Interviewer: The target is a beta-lactamase hydrolase-like protein phosphatase-like domain-containing protein from Oceanospirillaceae, possibly a single domain of it: MSNVVQLDDSYFVAPQLVEADLVSLKSQGFERIINNRPEAESADQPAGESIRAAAEVLGMEYVSNAIDLSKLSQEQVDFQRTALLENKKTLAFCRTGTRSSVLWVLLENGKGGESSDLIAYVSGKGFDLSRCAVAMAPLLKV

The starting design is a 63-residue minibinder: MSNLSPEEEAALRIIAEIAHRRIAEQARRNPEKAEAYRNGRYARFFSVEAFFEEILRRFRESQ

Here is the predicted structure of the unmutated complex.
């Protein structure tokens, strides 16, 4: 199973999932899977529809919100926020978990969290957002 | 992760059947997606059995 990292009570991040991971995630009480990875980023990447099928067969909600950092927009941040409105134990994934962590920082910052504290927090969890700073800066609230 | 139980393997086969059907339907409705899938990773996996074997391969490599 991929390394699952908890960011808050309901929001967890992970690297790219494979179909069998959804069996374990269901047994851990996960209720929602968010795929933050664009299709076909690598040759051996599972199709999103394969992960969706695994999630839905097991009774978990599946949401696709693909993030390319060079095109990160407020609309994608708002979509992630809307997807999380119903309180469910959620696993968001991309290639490494980093983009899913960026979204979490932007959502917490929009709720009033200080951006430097949030970035330090996810760094302590293993997600170095230094290469994401240019993409994040126009979306951060003061 | 340990070896799959028979119940887990059966679940993965059902998943493969559903994923294969959805991808085939998507390809049928969207010629551009069909071309991308045929030129990409799915070009070799047009049957449920081939798709299931790919799911098993990914599981084994993820251990």

How does it sit?

Designer: All structures and binding outcomes here are computed predictions, not measurements. Along the binder's first helix, L12 rests on target A20, I15 and I18 on the target's A54/V57 patch, and I23 on target E49, while R22 forms a salt bridge with target E56. Binder R41 and Y42 meet a target loop at A43 and A47. From the third helix, I55, R58 and F59 cover target V18, E19 and A20.

Interviewer: What does the binder change R22M do?

Designer: It is predicted to weaken binding. Methionine cannot keep the salt bridge to target E56, which probably matters more than relieving repulsion from nearby target R52. The design has no reliable placement to confirm this.

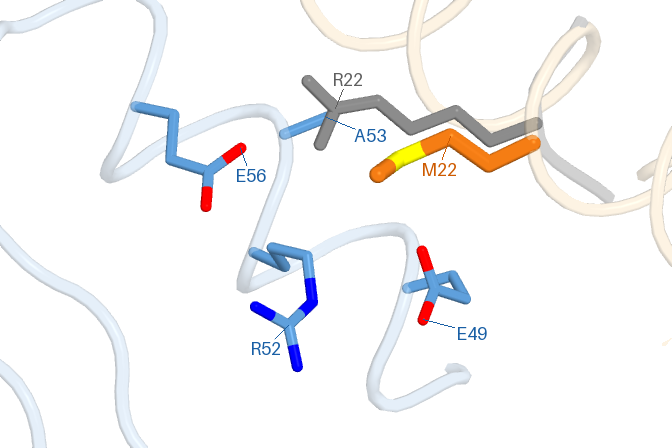
R22M is overlaid on the parent pose, with the old side chain gray, the new one orange, and target E49, R52, A53 and E56 blue. The close-ups each come from a single predicted structure, whose polar contacts are dashed; the discussion ignores those that don't recur across predictions.

Interviewer: And I15M+R41K?

Designer: That design underperforms badly in silico, and its position is uncertain. In the parent sequence, I15 contacts target A54 and V57, and R41 hydrogen-bonds to the backbone of target A43. Either change could be responsible.

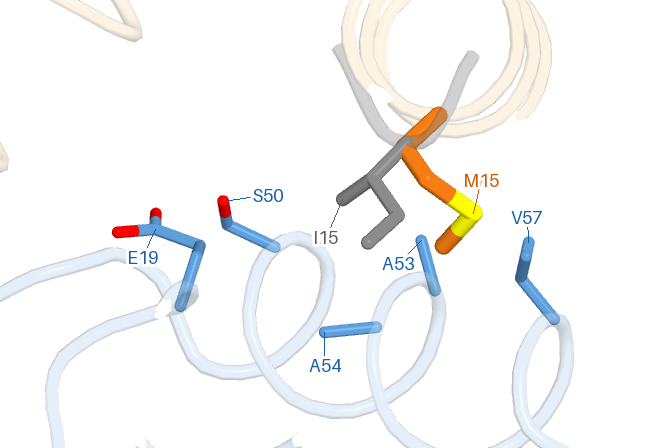
I15M is overlaid on the parent pose near target A53, A54 and V57.

Interviewer: What about R41I alone?

Designer: Predicted binding is about the same, so the parent sequence stays. The hydrogen bond to target A43 goes, while binder E8 and I14 settle against target V23 and V57. The arginine seems dispensable, which casts suspicion on I15M in the previous design.

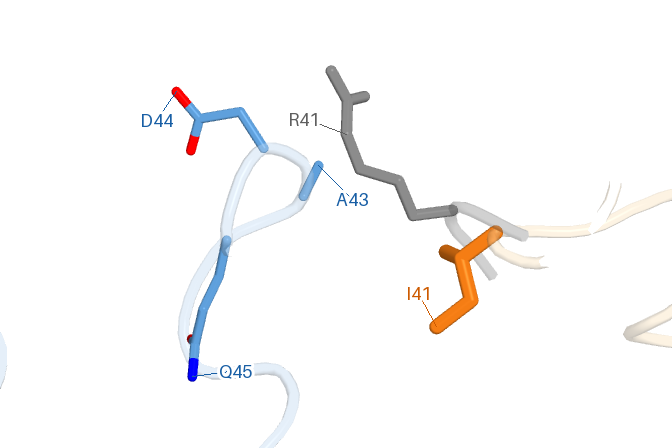
R41I is shown beside target A43, D44 and Q45.

Interviewer: How does I55L fare?

Designer: It is predicted to weaken binding sharply. I55 lies against target E19, and with leucine the binder finds no dependable fit. The two side chains are equal in size, so isoleucine's branching may be what matters.

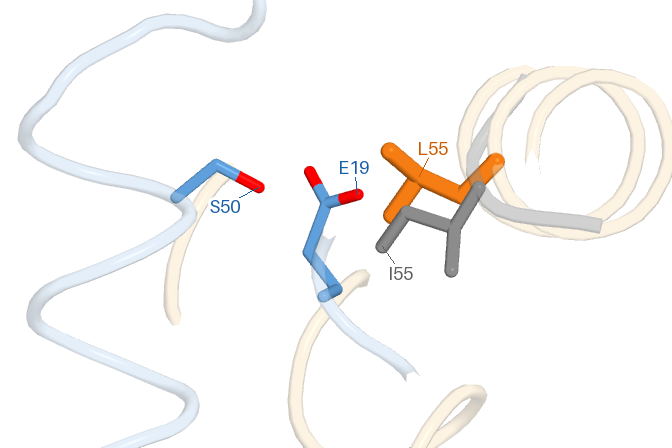
I55L is overlaid on the parent pose near target E19 and S50.

Interviewer: And E8G+I55R?

Designer: The pair heavily underperforms in silico, with no settled pose. Binder E8 only grazes target V23, but glycine can destabilize a helix. Arginine might pair with target E19, yet it gives up isoleucine's compact shape. The effects cannot be separated.

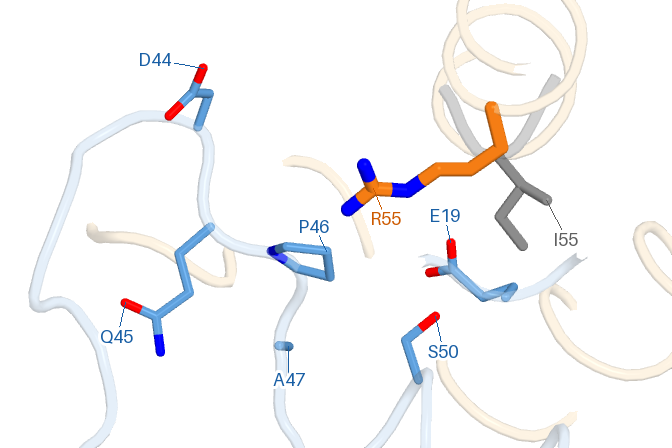
I55R is overlaid on the parent pose near target E19, P46 and S50.

Interviewer: What happens with I14K+F59Y?

Designer: It outperforms in silico and becomes the parent sequence. Binder K14 leans on target V57, which I14 hardly reached, plausibly using the nonpolar stem of lysine. Y59 keeps a ring against target A20, while R41 loses its packing against target A43. Neither change can take sole credit.

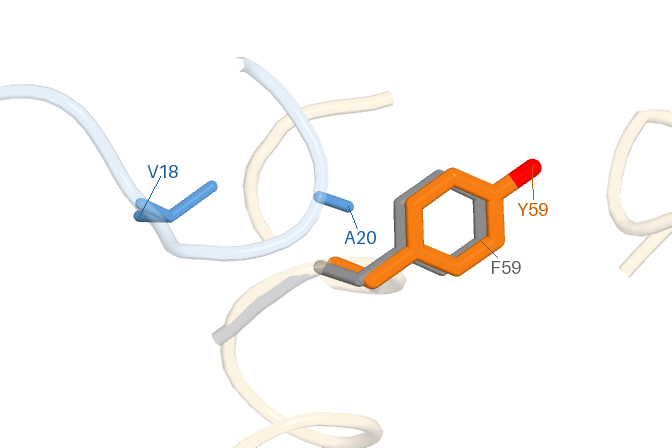
F59Y is shown with target V18 and A20.

Interviewer: How about G40I+F51H?

Designer: Together they are predicted to strengthen binding, and both carry forward. Glycine had no stable contact, whereas I40 reaches target A40 and A47, whose methyl groups suit a nonpolar partner. Binder Y37 also gains contact with target A47. H51 replaces phenylalanine's packing against target S50 with a hydrogen bond.

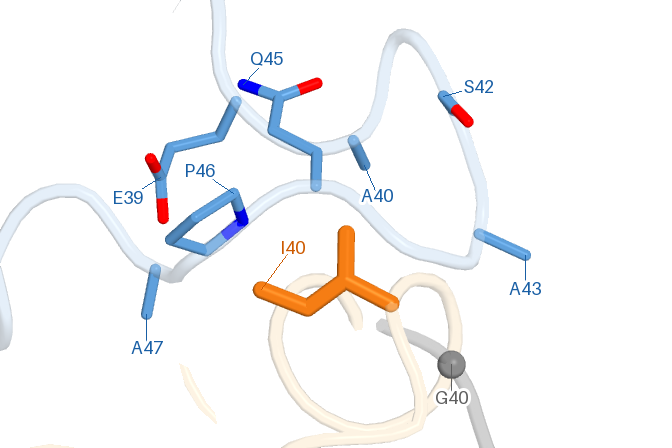
G40I is shown near target A40, A43 and A47, with the old binder overlaid on the new pose.

Interviewer: And I15M+A19S?

Designer: Predicted binding is far weaker, and the pose is unresolved. Binder I15 sits against target A53, A54 and V57, and A19 against target S50. Flexible methionine may fit that nonpolar patch poorly, and serine is less helix-friendly than alanine.

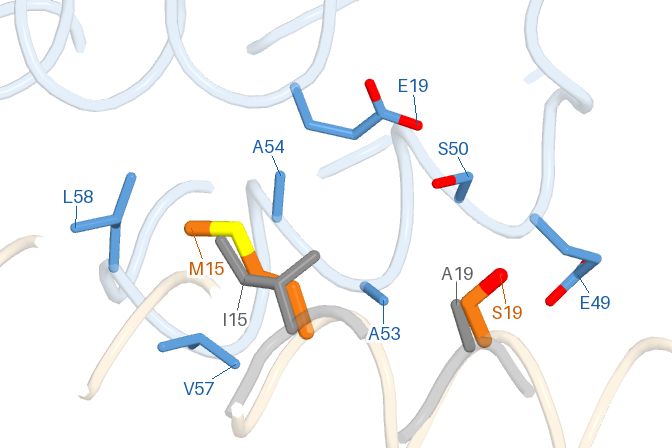
I15M+A19S is shown with target S50, A53, A54 and V57.

Interviewer: What does H51L do?

Designer: It underperforms in silico. Leucine loses the hydrogen bond to target S50 and makes no lasting contact in return. Binder I23 also comes away from target E49.

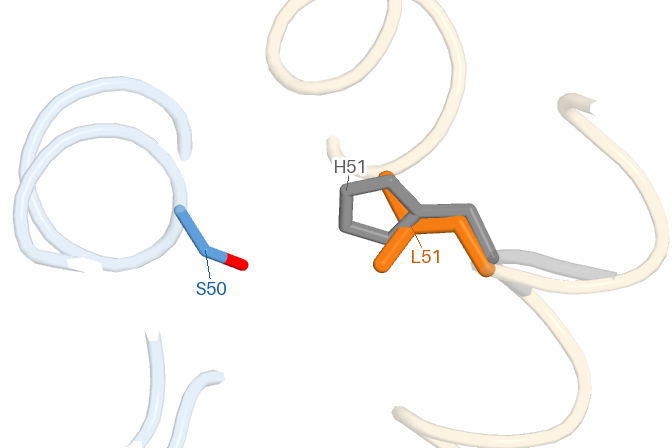
H51L is shown beside target S50.

Interviewer: And E8Q+R58G?

Designer: This design is predicted to weaken binding greatly. Q8 brushes target V23 just as E8 did. R58, however, has a salt bridge to target E19 and lies against target V18 and P46, while glycine keeps only a faint touch on V18. That loss is the likelier cause, and new contacts from binder Y42 to target Q45 and P46 do not compensate.

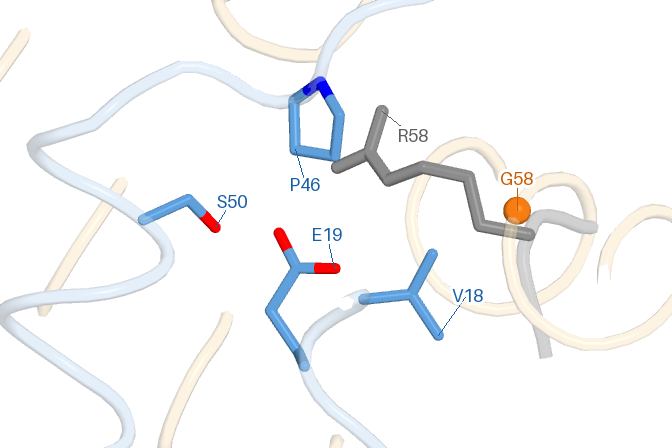
R58G is shown with target V18, E19 and P46.

Interviewer: What about R22H+N39E?

Designer: It underperforms by a wide margin in silico and cannot be placed reliably. Histidine, shorter and mostly neutral, is unlikely to preserve the salt bridge to target E56. N39 only skims target A40 and A43, and glutamate there might be repelled by target E39. Both explanations are inferences.

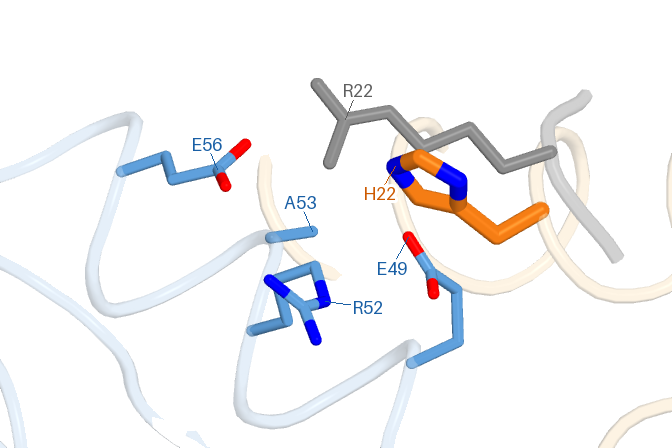
R22H is overlaid on the parent pose near target E49, R52 and E56.

Interviewer: How does H51F fare?

Designer: Restoring phenylalanine is predicted to strengthen binding, and this becomes the parent sequence. The hydrogen bond to target S50 gives way to a glancing touch, so the contacts do not explain the gain. The result does suggest that G40I drove the improvement in G40I+F51H.

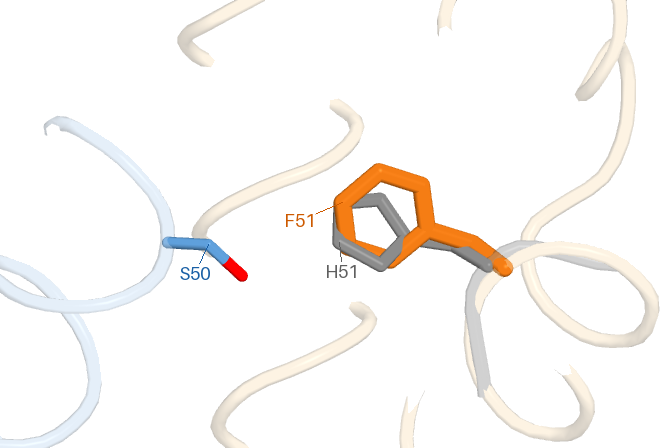
H51F is shown beside target S50.

Interviewer: And L12I+Y59L?

Designer: Predicted binding drops steeply, with no trustworthy pose. Binder L12 contacts target E19 and A20, and Y59 also covers A20. Shifting a branch and removing a ring may spoil the close fit around that small residue, though neither change is isolated.

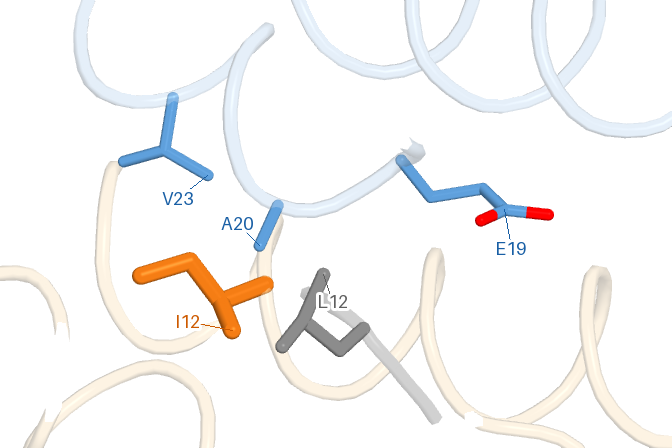
L12I is shown with target E19, A20 and V23.

Interviewer: What does N39R do?

Designer: It outperforms in silico and joins the parent sequence. Asparagine scarcely reached the target loop, whereas the longer arginine rests on target A40. Its charge may also suit nearby target E39, although no salt bridge appears.

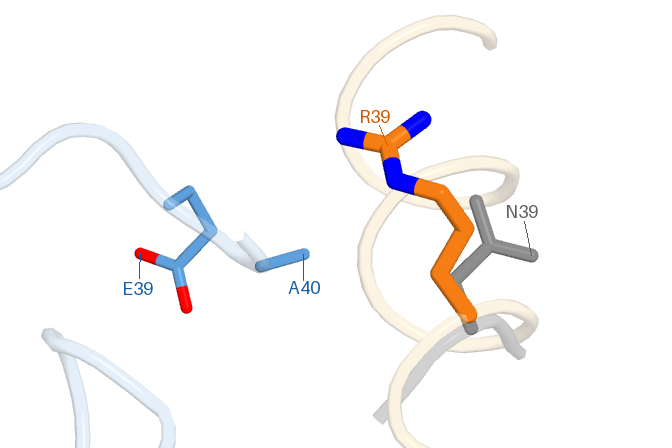
N39R is shown with target E39 and A40.

Interviewer: How about I23R+R39N?

Designer: That pair is predicted to weaken binding severely, leaving the placement unclear. R39N undoes the preceding gain at target A40. I23R replaces the isoleucine lying against target E49, and the opposite charge brings no rescue, though its own effect is unknown.

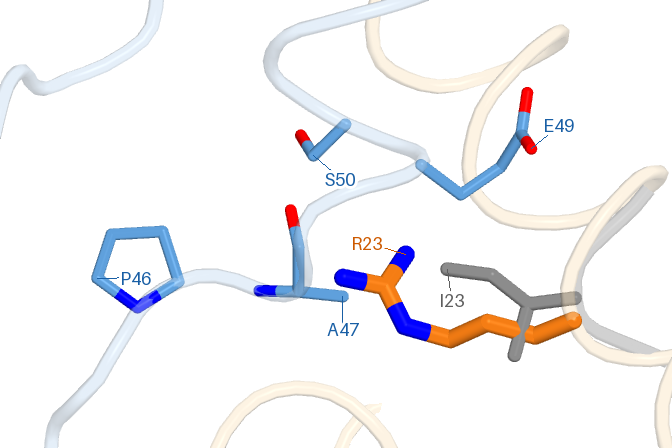
I23R is overlaid on the parent pose near target A47, E49 and S50.

Interviewer: And Y37F?

Designer: It underperforms in silico, so tyrosine stays. Both rings contact target A47. The hydroxyl seems to help, but the contacts do not show how.

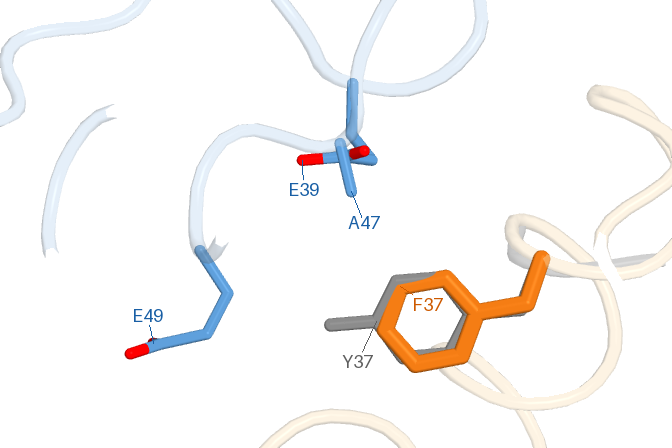
Y37F is shown with target E39, A47 and E49.

Interviewer: Which design is best overall?

Designer: The one carrying I14K+N39R+G40I+F59Y, which far outperforms the start in silico and has a confidently predicted interface: MSNLSPEEEAALRKIAEIAHRRIAEQARRNPEKAEAYRRIRYARFFSVEAFFEEILRRYRESQ

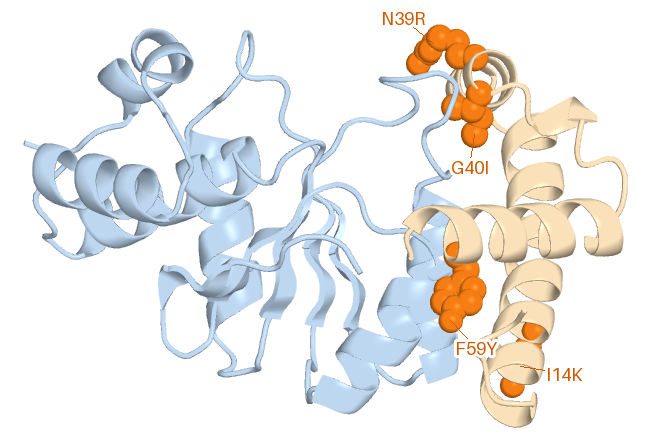
The final complex shows the target in pale blue, the binder in pale orange, and the side chains of I14K+N39R+G40I+F59Y as orange spheres.

Interviewer: What does this target want from a binder?

Designer: The predictions favor close nonpolar packing on its alanine-rich surfaces, with arginines meeting its glutamates. Binder I15, flanked by K14 and I18, covers the target's A53/A54/V57 patch. Binder L12 and an aromatic ring at 59 cover target A20, and position 55 prefers isoleucine, even over leucine, against target E19. The target loop from A40 to A47 is best served by binder Y37, a long arginine at 39 and a nonpolar isoleucine at 40.

For charge, they favor binder R58 pairing with target E19, and R22 with target E56 and, in the final design, E49, which binder I23 and Q26 also contact. Binder position 51 does best with phenylalanine, while 41 tolerates isoleucine in the starting design.

They disfavor removing those salt bridges, dropping the hydroxyl of Y37, or trading F51 for a hydrogen-bonding histidine. Methionine at 15 and reshaping positions 12 and 59 also look unfavorable, though that evidence comes only from paired changes.